# Side-chain choices in a minibinder against a YdhG-like protein

The target was a YdhG-like domain-containing protein.

Target sequence: MTTDEWLRSHGAPHQDQARELAETVRAAAELQEAVKWGRLTFTAAADWHHWVCAIAVAKNGVSLVFHKGVLLADPAGLLVGDGRDVRRVPYPSASAQPDAVTALVREAVAHQRDMLPDG

Starting binder sequence: SELERRISREVFDFIEMYVDFVAYENNDEELRREIDAARDKPAEEIIKIFVEVGKEHGLPEDEIEGVEKDAKDAIRELRRQQ

Computed backbone of the complex, before any changes:
Amino acid sequence: MTTDEWLRSHGAPHQDQARELAETVRAAAELQEAVKWGRLTFTAAADWHHWVCAIAVAKNGVSLVFHKGVLLADPAGLLVGDGRDVRRVPYPSASAQPDAVTALVREAVAHQRDMLPDG
Amino acid sequence: SELERRISREVFDFIEMYVDFVAYENNDEELRREIDAARDKPAEEIIKIFVEVGKEHGLPEDEIEGVEKDAKDAIRELRRQQ
């Protein structure tokens, strides 16, 4: 499944929101993208065992997901989530502050291969 | 072994990424807790637990299969590199 096919599989407003968010992510770094596990996933250096982030479309909205979110500097306070490691940026927040989103994506690339803490 | 512990940790982190946000999406904290209990098990056992628990919690079958396939591919690649 291509990115465009995945985007088209979603109705309004989610399709347009995911498209906008994907453009913001692409602008942040040199990334490769693929549709995986029902999400649009991104990686750097073609390392699909250590991906960078993903765009999810769910009942509660569109979000940018960082599986190593606990490692990321977040001076704009965009990251939400109470999981051990995973954090998200909901679309409304991401749309309001695209430069802060690109900074988070760059942080995620910098931590791409870092191990998560145990606690 | 050190290699097997690294592989186990990589597979768990991979699966945890998927599980953490679907548990949030579905408001299903028990899913997250059941998968977290697989931490530190051998990689193949983590995958088996994920498949079983994912089915019990009604996760989409194509997503379960995709995560399983990609986790197994990661194990093969990490072993080949050593």

All structures and binding outcomes described here were computed, with no affinity measurements to back them.

## Binder positions facing the target's loops

The first design made the swap E10D in binder helix 1, where Glu10 hydrogen-bonded to target His50. It was computed to be unfavorable, so the starting binder remained the reference, meaning the best design so far and the basis for the next. The variant could not be placed reliably on the target, leaving no contacts to explain the result.

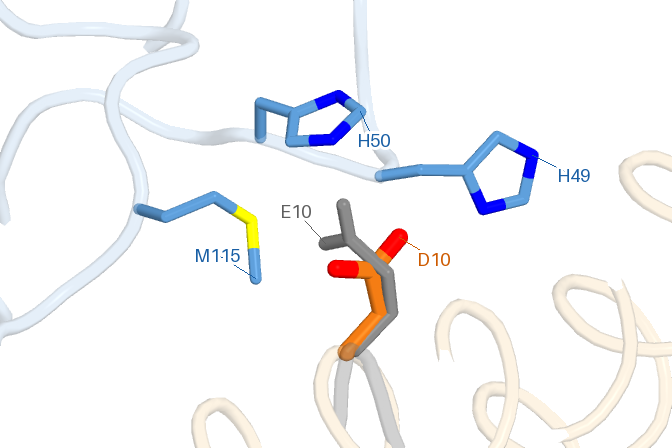
E10D, overlaid on the earlier design's pose, with the old side chain gray, the new one orange, and target His49, His50 and Met115 blue. Only one of the repeated predictions is pictured each time, with dashes for its possible hydrogen bonds; some don't hold up in repeat predictions, and the text doesn't count them.

In helix 2, R39E reversed the charge of binder Arg39, which lay against the similarly charged target Arg84. The swap was computed to be about neutral and was not kept. Glu39 did form a salt bridge with that arginine, but such a pair may gain little when water competes for both charges.

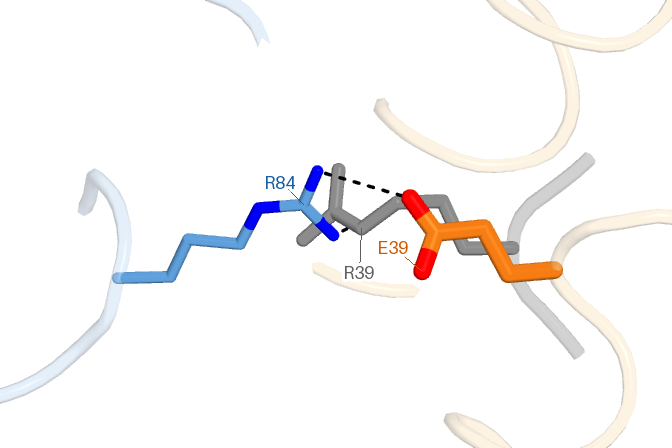
R39E on the binder beside target Arg84.

R9F replaced binder Arg9, which rested on target Met115 and hydrogen-bonded to the backbone of Leu116. By the model, binding was about as likely as before, and the reference stood. Phe9 leaned on target Arg84 instead, perhaps trading one modest contact for another.

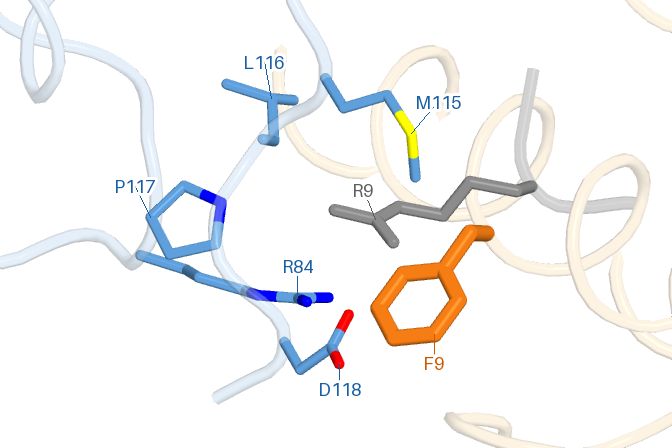
R9F among target Arg84, Met115, Leu116 and Asp118.

## Helix 1 along the target's strands and the Arg84 loop

F21I altered binder Phe21, whose ring sat on target strand residues Arg39 and Val65. This design was far more likely to bind, by the model, and became the reference. Ile21 kept both contacts and also reached target Trp51 and Val86. Nearby, binder Asp13 gained a salt bridge to target Arg84, and binder Asp20 a hydrogen bond to its backbone. The compact, branched side chain probably fitted this largely nonpolar patch better, letting the helix settle.

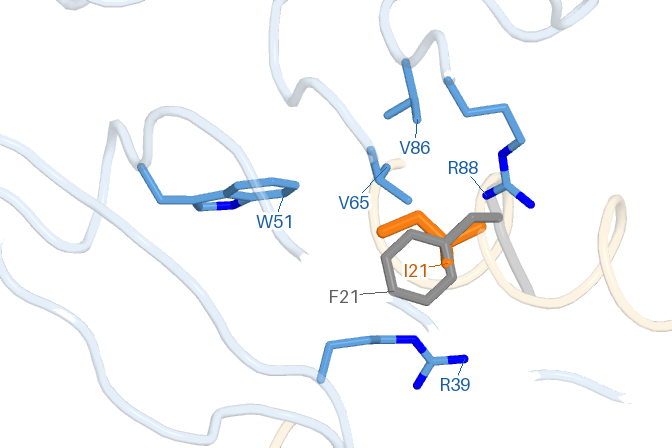
F21I with target Arg39, Trp51, Val65 and Val86.

At the same position, I21W put an indole in place of the isoleucine nestled among target Arg39, Trp51, Val65 and Val86. The swap was computed to be strongly unfavorable. Trp21 touched the same residues plus target Ala54, yet binder Asp13 and Asp20 lost their links to target Arg84. The bulky ring may have shifted the helix, at a cost that extra contact could not repay.

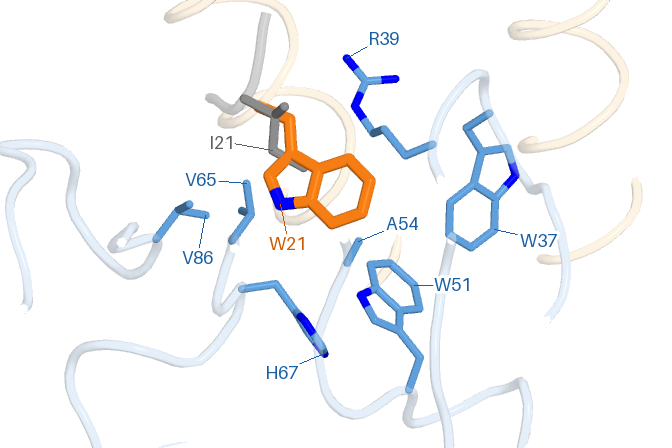
I21W with target Arg39, Trp51, Ala54, Val65 and Val86.

E16M removed the charge of binder Glu16, which in the reference lay along target Arg84 and formed a salt bridge with it. The model rated this design less likely to bind. Met16 found no lasting partner, and binder Asp20 lost its hydrogen bond to the target backbone, suggesting that the glutamate helped hold this loop.

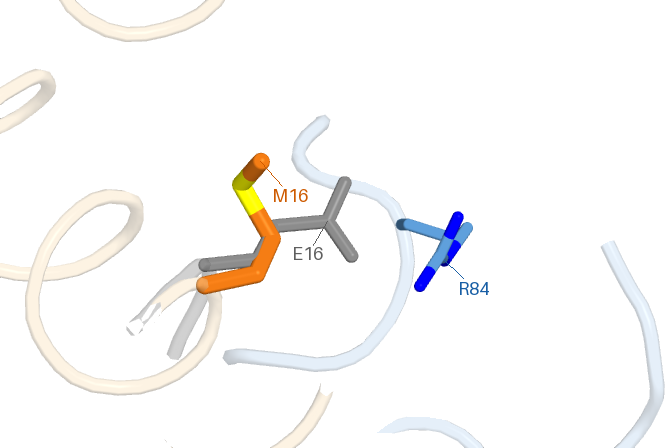
E16M beside target Arg84.

Farther along the helix, Y24L replaced binder Tyr24, which lay against target Arg88. The computed effect was strongly unfavorable. Leu24 made no consistent contact with the target, and the hydrogen bond from binder Asp20 disappeared again. An aromatic ring offers a broad face to arginine's flat guanidinium group, which leucine presumably could not imitate.

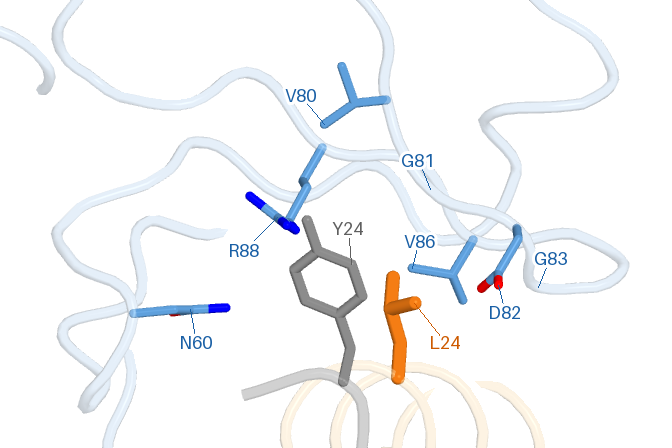
Y24L near target Asn60, Asp82, Val86 and Arg88.

Y24V exchanged the same tyrosine, the partner of target Arg88, for a still smaller residue. By the model, binding became much less likely. Val24 only grazed target Asn60, Asp82 and Arg88, and binder Ile21 lost touch with target Arg39. New polar contacts from binder Arg9 and Asp70 did not compensate, again pointing to a need for the ring's reach and shape.

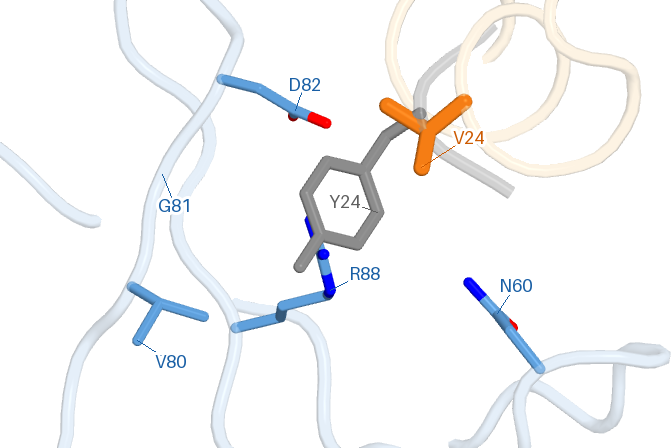
Y24V near target Asn60, Asp82 and Arg88.

The next design carried E25L. Binder Glu25 had formed a salt bridge with target Arg39 and rested on Ala58. The swap was computed to be highly unfavorable, leaving F21I as the only change carried forward. Leu25 merely brushed those target residues, and binder Asp13 and Asp20 lost their links to target Arg84. The likeliest cost was the missing charge opposite target Arg39.

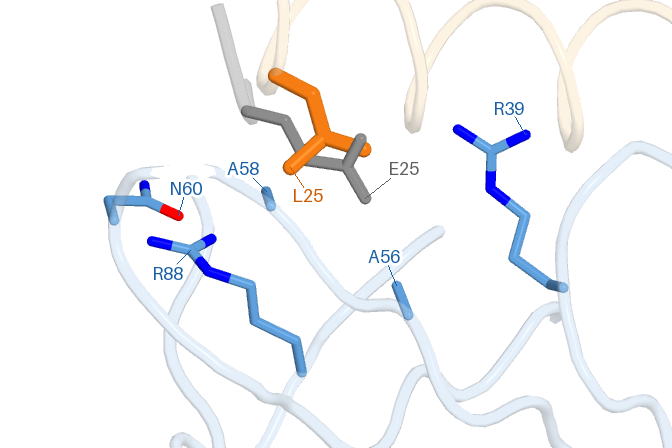
E25L facing target Arg39, Ala56 and Ala58.

## Helix 4 and the polar side chains of helix 1

In helix 4, G66E added a side chain at binder Gly66, which had scarcely reached target Trp37. This was computed to be favorable, and the design became the reference. Glu66 lay against target Lys36 and Trp37 and hydrogen-bonded to the tryptophan's backbone, while binder Tyr24 gained a backbone hydrogen bond with target Asn60. The added contacts probably helped, as might glutamate's greater tendency to form a helix.

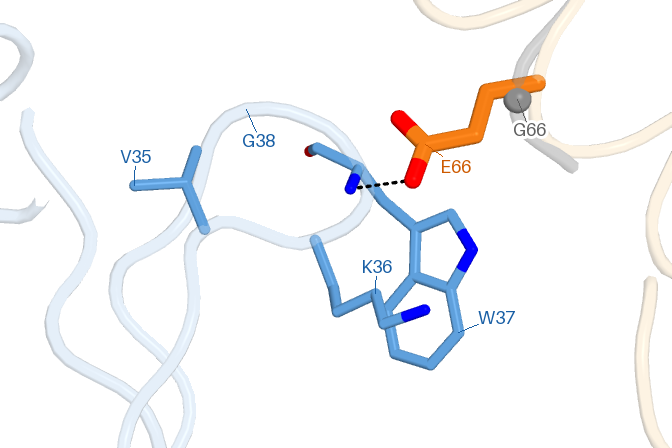
G66E alongside target Val35, Lys36, Trp37 and Gly38.

Y24D and E25I were made together, replacing the binder tyrosine that contacted target Asn60 and Arg88 and the glutamate that contacted target Arg39 and Ala58. The model judged the pair far less likely to bind. Asp24 formed a salt bridge with target Arg88 and a hydrogen bond to the Asp82 backbone, whereas Ile25 made only glancing contacts. The new polar bonds apparently could not replace the ring and the original salt bridge, although the cost could not be divided between the swaps.

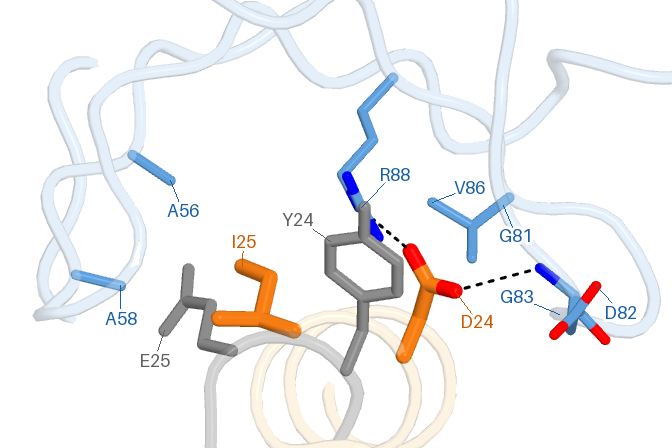
Y24D and E25I near target Ala56, Ala58, Asp82 and Arg88.

E63D shortened binder Glu63, which rested on target Trp37 and Gly38 while pairing with target Arg39. Though chemically conservative, the swap was computed to be strongly unfavorable. Asp63 retained the salt bridge and the tryptophan contact but no longer reached the glycine, and binder Tyr24 lost its bond to target Asn60. Length may have mattered, but these small changes did not fully explain so large an effect.

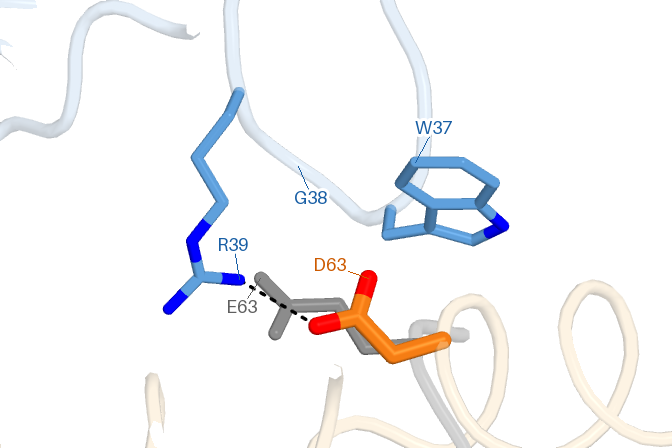
E63D beside target Trp37, Gly38 and Arg39.

Back in helix 1, E16R reversed the charge of binder Glu16, still paired with target Arg84. Binding was less likely, by the model. Arg16 lay against that arginine, putting like charges close together. As with methionine at this position, losing the salt bridge was a plausible cause, and here repulsion may have contributed.

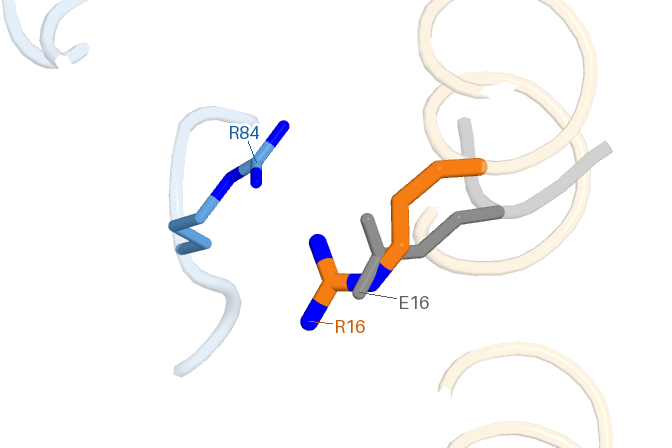
E16R next to target Arg84.

Another design combined E16D and D20L. Binder Glu16 had paired with target Arg84, while binder Asp20 sat near the similarly charged target Asp82. The combination was computed to be highly unfavorable. Leu20 settled on target Val86, but Asp16 lay near target Asp85 without its salt bridge, and binder Asp13 also lost its pairing with target Arg84. Poorer charge matching may have outweighed the new packing, though neither swap was tested alone.

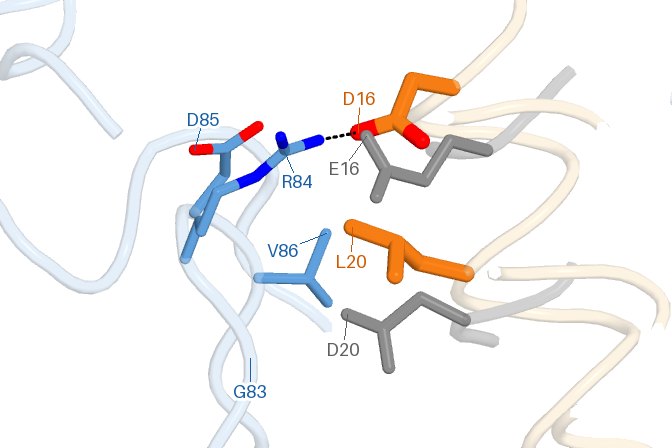
E16D and D20L along target Gly83, Arg84, Asp85 and Val86.

## The surface around target Arg39

E25Y placed a ring where binder Glu25 had paired with target Arg39 and touched Ala58. By the model, this design was much less likely to bind. Tyr25 spread over target Ala56, Ala58 and Asn60, but the salt bridge was gone and binder Ile21 lost contact with target Trp51. Together with the leucine result, this suggested that packing could not stand in for negative charge here.

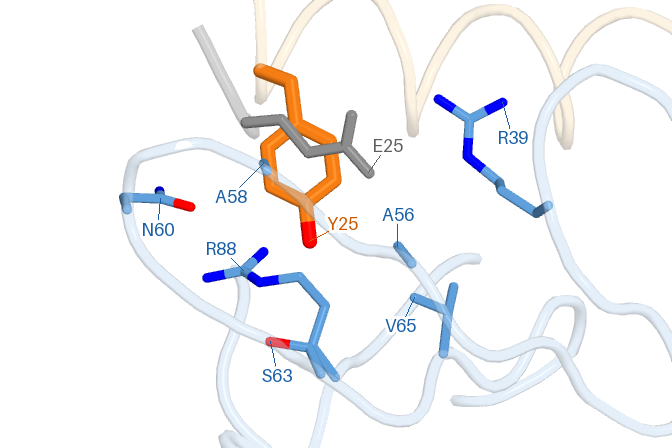
E25Y with target Arg39, Ala56, Ala58 and Asn60.

I21D introduced a charge at binder Ile21, which in this reference touched target Arg39, Trp51 and Val65. The computed result was strongly unfavorable. Asp21 formed salt bridges with target Arg39 and Arg88 but gave up the tryptophan and valine contacts, and binder Glu63 lost its own bridge to target Arg39. The aspartate probably paid to shed water in a nonpolar site while competing with an existing pair.

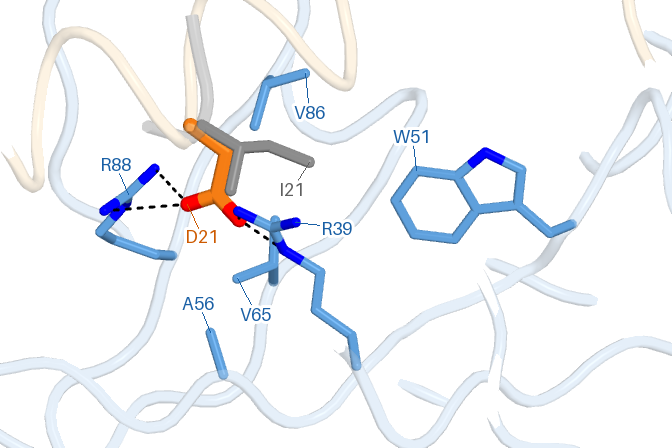
I21D among target Arg39, Trp51, Val65 and Arg88.

I21D was then combined with E25S, changing both the isoleucine that rested on target Arg39, Trp51 and Val65 and the glutamate paired with that arginine. The model again found binding far less likely, so the reference kept only F21I and G66E. Asp21 bridged target Arg39 and Arg88, while Ser25 hardly reached target Ala58. Removing the neighboring acid did not rescue the aspartate, consistent with a need for nonpolar packing at position 21.

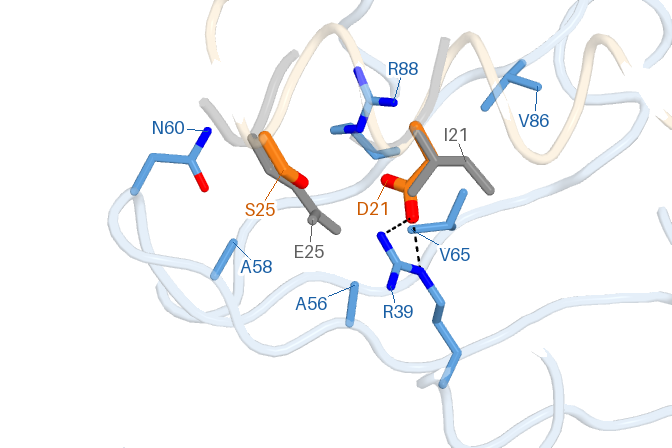
I21D and E25S near target Arg39, Ala58, Val65 and Arg88.

## The target's tryptophans and histidines

M17A and A74I changed helices 1 and 4 together. Binder Met17 had lain against target Trp37 and Trp51, while binder Ala74 had no persistent contact in the reference. The pair was computed to be favorable, and both swaps were kept. Ala17 touched target His67, and Ile74 rested on target His49. Binder Arg9 gained bonds to target Leu116 and Asp118, and binder Glu10 to target His49, although the salt bridges of binder Asp13, Glu16 and Arg32 were lost. Trimming one side chain and enlarging another may have reseated the binder, but neither swap could be credited alone.

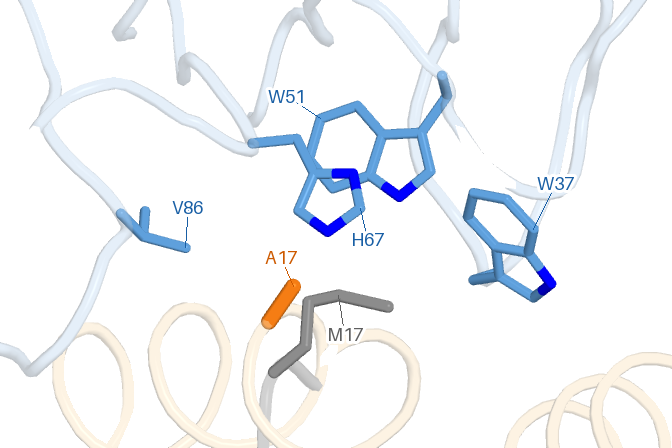
M17A with target Trp37, Trp51, His67 and Val86.

## What this target wants from a binder

The best design overall carried M17A, F21I, G66E and A74I. By the model, it was far more likely to bind than the starting binder, and its interface was predicted with confidence.

Final binder sequence: SELERRISREVFDFIEAYVDIVAYENNDEELRREIDAARDKPAEEIIKIFVEVGKEHGLPEDEIEEVEKDAKDIIRELRRQQ

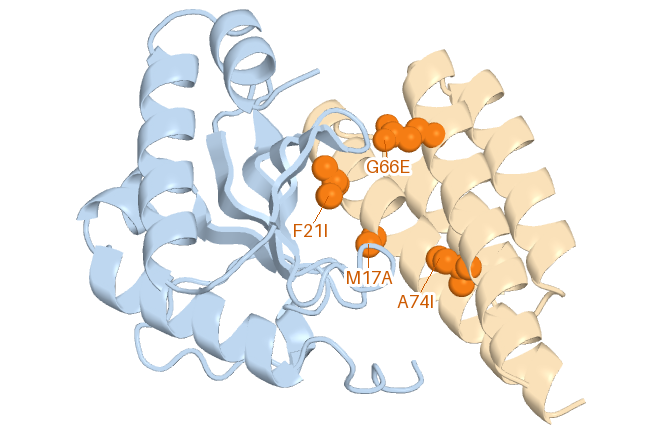
The whole final complex, with the target pale blue, the binder pale orange and the side chains that differ from the start as orange spheres.

The predictions favored an interface carried by binder positions 21, 24 and 25. Position 21 did best with a compact, nonpolar isoleucine against target Arg39, Trp51 and Val65. Position 24 favored a tyrosine ring on target Arg88, and position 25 a glutamate paired with target Arg39.

On helix 4, the model preferred glutamates at binder positions 63 and 66, both against target Trp37. It also favored alanine at 17 together with isoleucine at 74. Glutamate outperformed the alternatives tried at 10 and 16, although the salt bridge from 16 was absent in the final complex.

The predictions argued against a bulky ring or an acid at 21, aliphatic replacements at 24, uncharged residues at 25, and shorter acids at 10 or 63. Extra salt bridges alone did not reliably improve predicted binding, particularly when they came at the expense of well-fitted packing.